Researcher: The target is the small heat shock protein HSP20 from Paenibacillus: MNMKKVKEWMELANQCATGDFWGTIMDSNDQDDPLSTTPESWSPPVDIFSTSDETFILVELPGIRKEELDLTMIGDSLIIKGMKNNRIPIEDSILSERYTGTFERSIRLPYPVQWNTVSAKLAEGMLVLRFPLPLYREAKISVE

The starting nanobody, numbered sequentially along its chain, is: EVQLVESGGGLVQAGGSLRLSCVASGITYDLDNMAWYRQPPGNERDWVATILGGNIVYADSVKGRFTVSRDNAKNTLYLQMNSLEPEDTATYYCWDFRNEIWGQGTLVTVSS

Here is the predicted structure of the unmutated complex.
Amino acid sequence: MNMKKVKEWMELANQCATGDFWGTIMDSNDQDDPLSTTPESWSPPVDIFSTSDETFILVELPGIRKEELDLTMIGDSLIIKGMKNNRIPIEDSILSERYTGTFERSIRLPYPVQWNTVSAKLAEGMLVLRFPLPLYREAKISVE
Amino acid sequence: EVQLVESGGGLVQAGGSLRLSCVASGITYDLDNMAWYRQPPGNERDWVATILGGNIVYADSVKGRFTVSRDNAKNTLYLQMNSLEPEDTATYYCWDFRNEIWGQGTLVTVSS
């Protein structure tokens, strides 16, 4: 392990403590150190479906708090991103299978959505987004 | 590999009709999560209509004139366009939400 790389990693962690973490994360991808197995962004699983009145987007985000989550709309896409951290420091693991690091998912919305109509709730490891169908919906007319 | 191929575009007089087809190859599921978009010359892509499960929703500018339908046996999505106006001139694209792919587009020109 290269002590120069360890020192750089510690400086990155200090920047996280000062609240400027996102800018620093985007610049760290060109580092070549043993802990920089290029943090491949995790893409959270997503379901999209509609009822007669609303569209739902379900996003699995286990262990994520709302402070760690950033929801934005860019064009006709919903961008879901953030940082999945351990709440308990892990230093000498025997087995390490859980993802930690940045995550990002881009989802094309099924129709234009006014952001102020979107309801977002994060609970029990699930982000639930809800928004209404457009006002101009087609209704089938039954013939008897 | 999944591929979408649009067809049926062409030149039509205002007030006329066209039916567009989007043939989906390599898909083994129903075409329940699809959309039509259009890109007018020199402009950004506009949403036209979406089929999402049991719901079909339309942009305000085309409601009452355009109808989406499908034939799952032929893996084909249709857009029936009636009462066409010069403002409907655009390249029309289908989109598959499940595979996140576009078709190549078909040009519709409505002359006044």
């Amino acid at each position: 392990m290269n002590m120069k790389k360890v020192k750089e990693w510690m400086e990155l962690a200090n920047q996280c403590a000062t609240g400027d973490f996102w800018g620093t994360i985007m610049d760290s991808n060109d580092q070549d150190d043993p802990l920089s197995t290029t943090p491949e962004s995790w893409s959270p699983p997503v379901d999209i479906f509609s009822t007669s009145d609303e569209t739902f987007i379900l996003v699995e985000l286990p262990g994520i708090r709302k402070e760690e989550l950033d929801l934005t709309m860019i064009g006709d896409s919903l961008i879901i991103k953030g940082m999945k951290n351990n709440r308990i420091p892990i230093e000498d693991s025997i087995l390490s299978e859980r993802y930690t690091g940045t995550f990002e998912r881009s989802i094309r919305l099924p129709y234009p959505v006014q952001w102020n109509t979107v309801s977002a709730k994060l609970a029990e490891g699930m982000l639930v987004l809800r928004f209404p169908l457009p006002l101009y919906r087609e209704a089938k007319i039954s013939v008897e | 590999e999944v591929q979408l191929v649009e067809s049926g575009g062409g030149l039509v007089q205002a007030g006329g009709s066209l039916r567009l087809s989007c043939v989906a190859s390599g898909i083994t599921y129903d075409l329940d999560n699809m959309a039509w978009y259009r890109q007018p010359p020199g402009n950004e892509r506009d949403w036209v209509a979406t089929i999402l499960g049991g719901n079909i929703v339309y942009a305000d500018s085309v409601k009452g004139r355009f109808t989406v339908s499908r034939d799952n046996a032929k893996n084909t999505l249709y857009l029936q366009m009636n009462s066409l106006e010069p403002e409907d001139t655009a390249t029309y694209y289908c989109w598959d939400f499940r595979n996140e792919i576009w078709g190549q587009g078909t040009l519709v020109t409505v002359s006044s």

Modeller: All structures and outcomes here are computed predictions, untested by experiment.

Researcher: What does F97→L do in the binder's CDR3?

Modeller: It is predicted to be neutral, so the parent sequence stays. Phenylalanine rests against the target's R108 and P110, whereas leucine keeps only P110. Binder V57 picks up target L133, which may compensate.

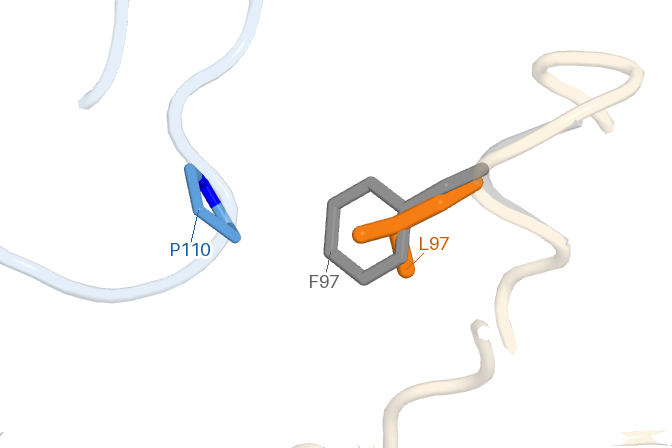
F97→L beside target P110, with the old side chain gray, the new one orange and the target blue. Each close-up shows one of several predicted models, with close polar atoms joined by dashes; the description keeps to bonds found in a majority of the models.

Researcher: And I56→L in CDR2 with N99→S in CDR3?

Modeller: Predicted affinity is essentially unchanged, and neither is kept. These positions make no stable contact with the target before or after.

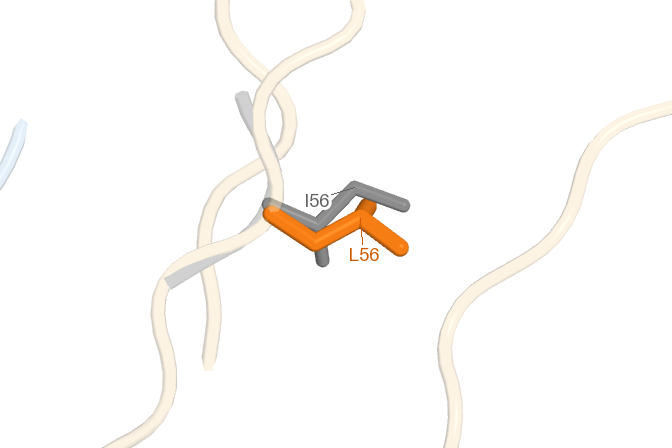
I56→L, with no target residue near enough to draw.

Researcher: What about G54→A in CDR2?

Modeller: Predicted affinity rises, making this the parent sequence. Glycine has no lasting contact, but alanine forms a backbone hydrogen bond with target K140. Binder Y58 and K63 also gain hydrogen bonds to target Y136. Alanine is less flexible, so it may steady the loop alongside this stretch of the target.

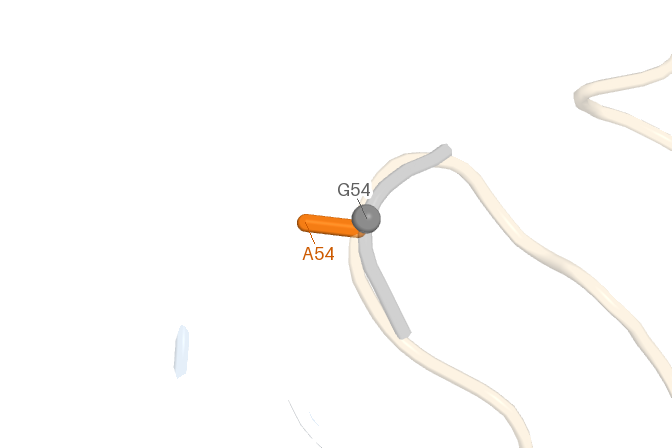
G54→A, with no target residue close enough to show.

Researcher: How does the larger ring of F97→W fare?

Modeller: It is predicted to be neutral and is not adopted. Tryptophan covers target R108, L109 and P110, just as phenylalanine does in this parent sequence. Binder K63 loses its hydrogen bond to target Y136.

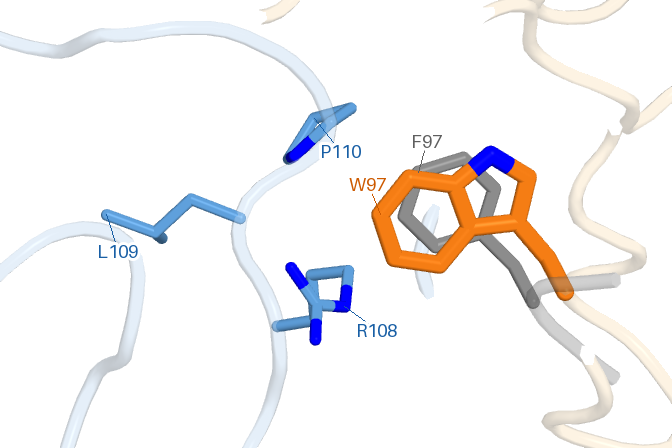
F97→W with target R108, L109 and P110.

Researcher: Suppose we combine D30→N in CDR1 with I56→N.

Modeller: Predicted affinity holds level, so the parent sequence stands. Binder position 30 stays out of contact. N56 keeps isoleucine's backbone bond to target E138 and adds packing and another hydrogen bond there, but binder K63's bond to target Y136 disappears, perhaps offsetting the gain.

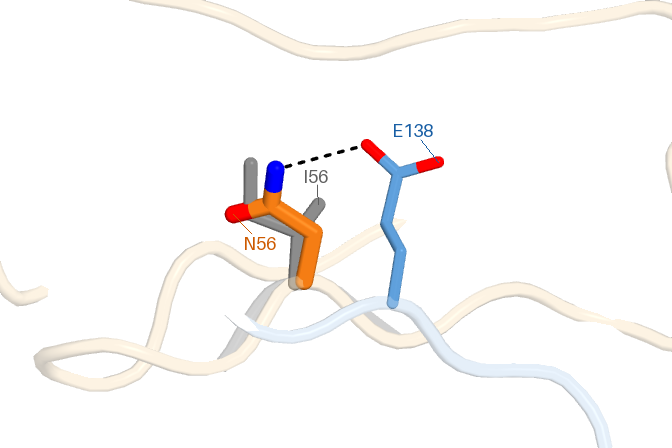
I56→N beside target E138.

Researcher: What happens with V57→A in CDR2?

Modeller: Predicted affinity falls, and valine stays. Its branched side chain nestles against target Y111, P134 and R137, while alanine reaches only P134. Binder Y58 and D60 also lose contacts around target Y136 and E138, suggesting that valine supports the neighboring segment.

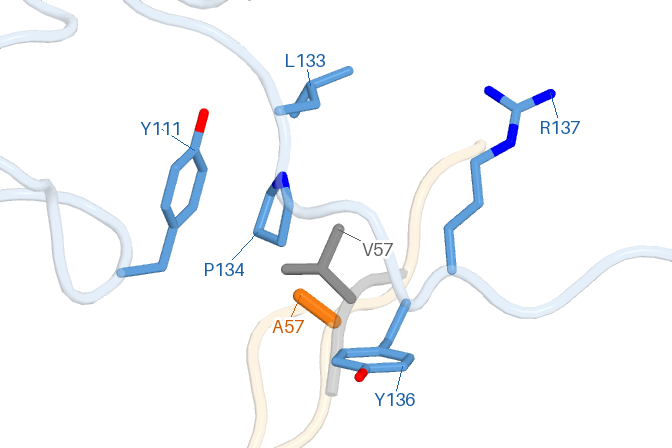
V57→A among target Y111, P134 and R137.

Researcher: And T28→S with N33→L, both in CDR1?

Modeller: The pair is predicted to be beneficial and enters the parent sequence. Neither original residue has a steady contact, nor does S28, and L33 only grazes target I48. Binder I56 and Y58 actually lose hydrogen bonds to target E138 and Y136, so the contacts don't explain the gain.

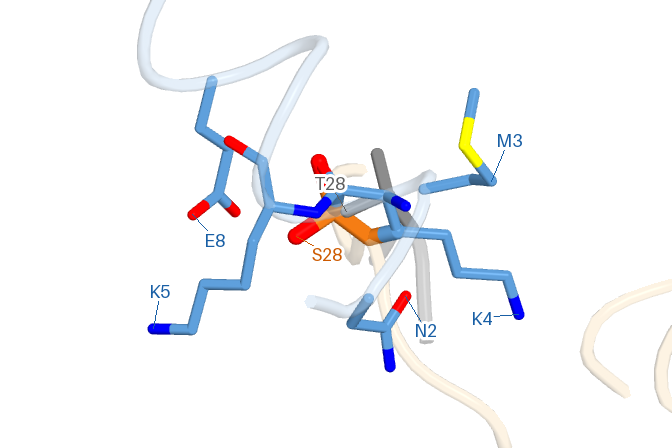
T28→S near target N2, M3, K4, K5 and E8.

Researcher: What does a trial of S28→Y with F97→L give?

Modeller: Predicted affinity is lower, and both are dropped. Y28 finds no stable partner, and L97 gives up target R108 and L109, keeping P110. The binder shifts, though its I56 and Y58 regain their hydrogen bonds. F97→L alone was neutral in an earlier background, so the cause could be tyrosine, the combination or the changed background.

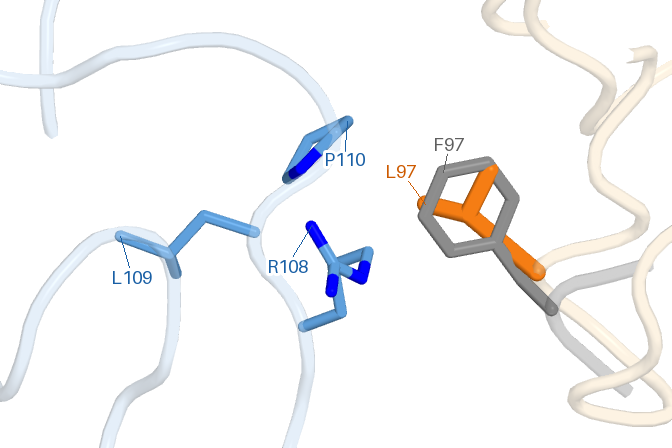
F97→L with target R108, L109 and P110.

Researcher: How about N55→L with I56→N in CDR2?

Modeller: Predicted affinity is higher, and both join the parent sequence. Binder N55 hydrogen-bonds to target S50 and the T51 backbone; leucine gives that up, keeps target L133 and adds A139, two nonpolar neighbors that suit it. N56 packs and hydrogen-bonds with target E138, where isoleucine had lost contact.

Binder A54 and Y58 regain backbone bonds to target K140 and Y136, while binder L52 and V57 shed some contacts. The loop seems to favor pairing with the target's C-terminal strand, though neither substitution can be credited alone.

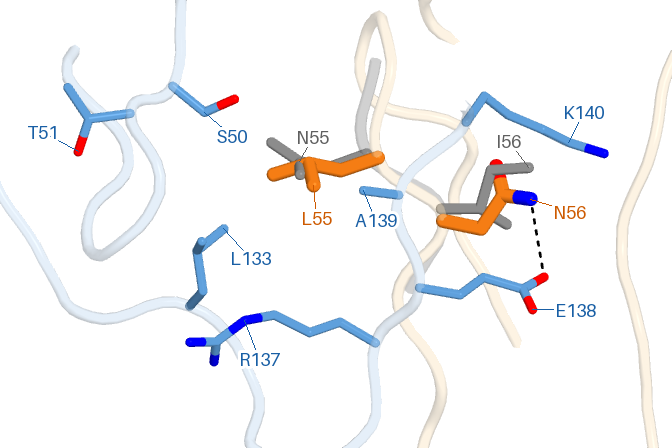
N55→L and I56→N with target S50, T51, L133, E138 and A139.

Researcher: What about T50→R with V57→W, also in CDR2?

Modeller: Predicted affinity falls sharply, so the parent sequence is retained. Binder T50 lies against target P110 and hydrogen-bonds to its backbone, while V57 meets target P134 and R137. The variant has no reliable placement. Crowding by two bulky side chains is plausible, but their effects can't be separated.

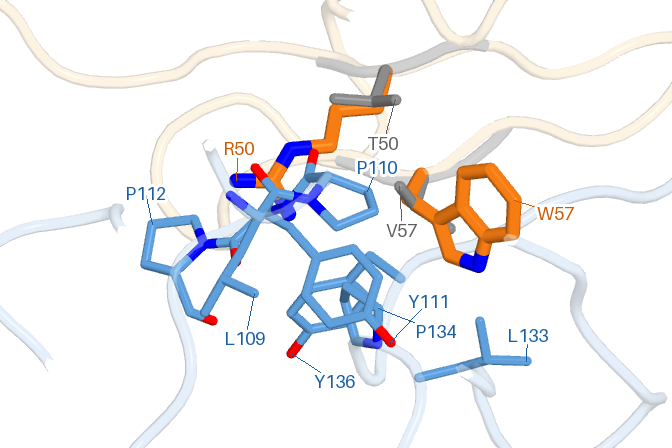
T50→R and V57→W overlaid on the earlier pose, near target P110, Y111 and P134.

Researcher: And Y58→N with A59→D, further along that loop?

Modeller: Together they are predicted to be deleterious and are discarded. N58 keeps the backbone bond to target Y136 but lacks tyrosine's packing on Y136 and E138 and its hydrogen bond to E138. D59 loses alanine's faint touch on Y136, and binder N56 loses a bond to E138. Backbone pairing apparently cannot make up for these losses.

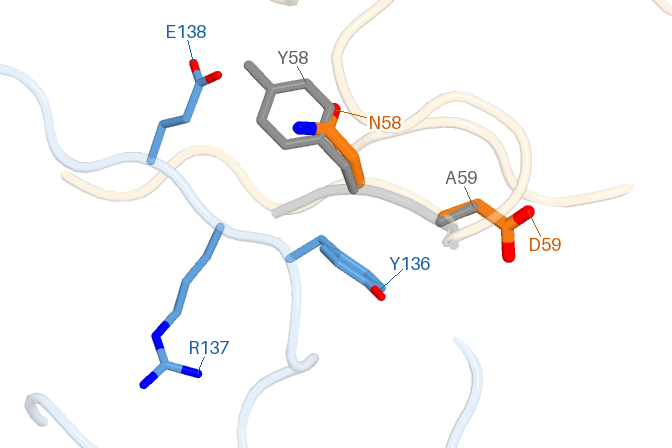
Y58→N and A59→D beside target Y136, R137 and E138.

Researcher: What comes of Y58→R with F97→M?

Modeller: Predicted affinity drops, and neither carries forward. Arginine might seem suited to the target's acidic E138, yet it keeps only the backbone bond to target Y136. Methionine trades target R108 for I48, and binder E100 gains a salt bridge to target R105. The missing tyrosine ring may again matter, but it isn't tested alone.

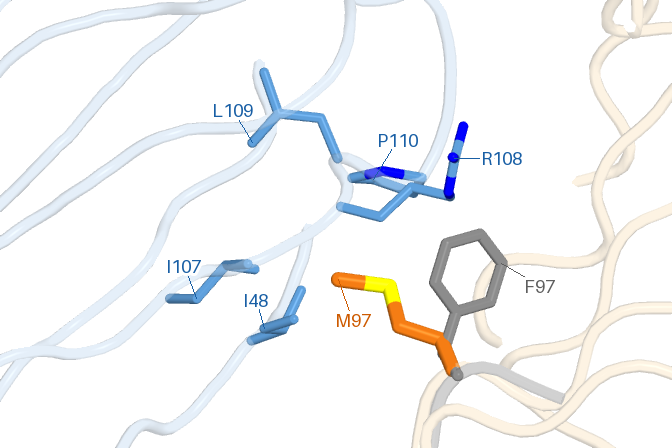
F97→M among target I48, R108, L109 and P110.

Researcher: Does A54→K change anything?

Modeller: It is predicted to be neutral, so alanine remains. Both residues make the same backbone bond with target K140, which fits a role for backbone shape rather than side-chain contact.

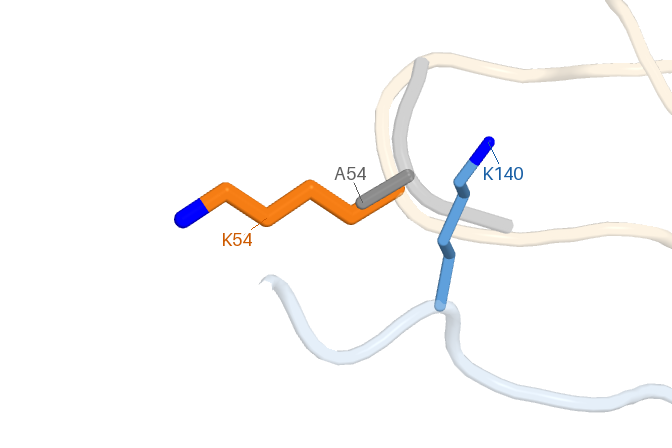
A54→K beside target K140.

Researcher: What about L52→Y in CDR2?

Modeller: Predicted affinity is lower, and leucine is kept. It touches target S50 and P110; tyrosine adds target I48, T55, Y111 and L133, with a hydrogen bond to T55. However, binder T50 loses its packing on P110. The ring may disturb the fit despite touching more residues.

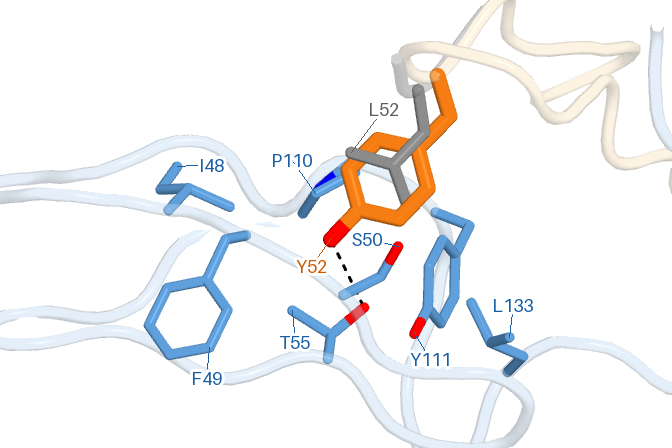
L52→Y among target I48, S50, T55, P110, Y111 and L133.

Researcher: And L52→F with F97→Y?

Modeller: This combination is predicted to be deleterious and is set aside. F52 reaches the same residues as Y52. Y97 retains its packing and adds hydrogen bonds to the backbone of target L109 and P110, while binder W47 loses target P134. A ring at 52 is again suspect, although Y97 may contribute.

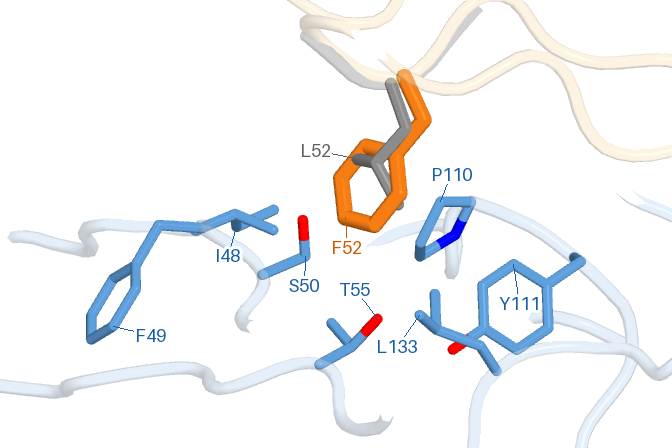
L52→F among target I48, S50, T55, P110, Y111 and L133.

Researcher: How does Y58→H with F97→D fare?

Modeller: Predicted affinity is far lower, leaving the parent sequence in place. No trustworthy pose emerges, so the new contacts are unknown. Histidine may not reproduce tyrosine's hold on target Y136 and E138, and charged aspartate probably suits target L109 and P110 poorly.

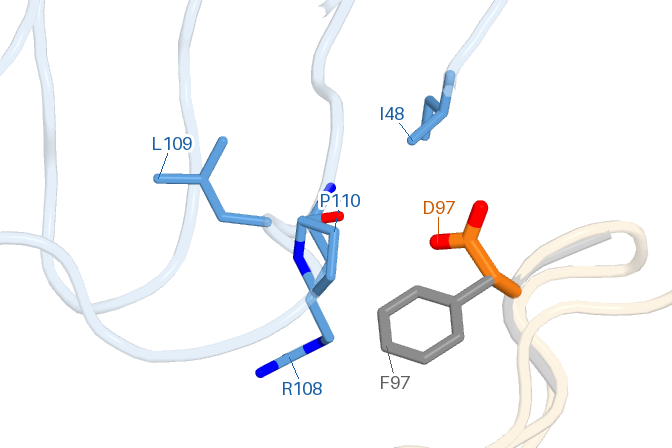
F97→D overlaid on the earlier pose, near target I48, R108, L109 and P110.

Researcher: Which design is best overall?

Modeller: The one carrying T28→S, N33→L, G54→A, N55→L and I56→N has far higher predicted affinity than the start, with a confidently modelled interface: EVQLVESGGGLVQAGGSLRLSCVASGISYDLDLMAWYRQPPGNERDWVATILGALNVYADSVKGRFTVSRDNAKNTLYLQMNSLEPEDTATYYCWDFRNEIWGQGTLVTVSS

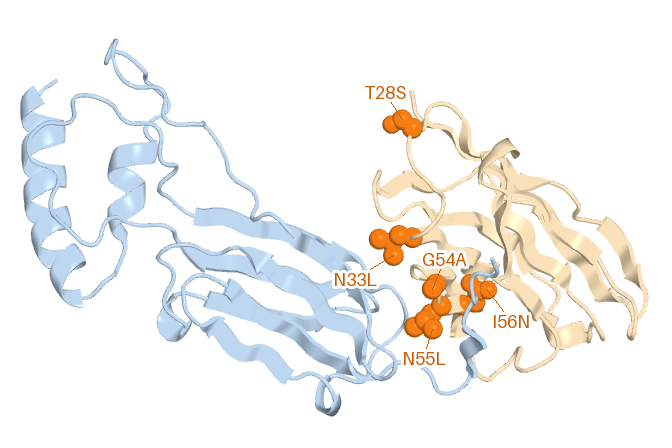
The final complex, with the target pale blue, the binder pale orange and the substituted side chains as orange spheres.

Researcher: What does this target want from a binder?

Modeller: The predictions favor a CDR2 that pairs its backbone with target Y136, E138 and K140 through binder positions 58, 56 and 54. They favor alanine or lysine over glycine at 54, nonpolar L55 together with polar N56, and tyrosine at 58, although its replacements all come with other substitutions.

Moderately sized binder residues T50, L52 and V57 sit around target P110 and P134, with framework W47 against target Y111, P112 and P134. Binder W95, F97 and W102 cover target R108, and position 97 tolerates tryptophan or leucine in single substitutions.

The predictions argue against shrinking binder V57, placing rings at 52, enlarging 50 and 57 together, or combining histidine at 58 with aspartate at 97. Extra contacts alone do not reliably raise predicted affinity.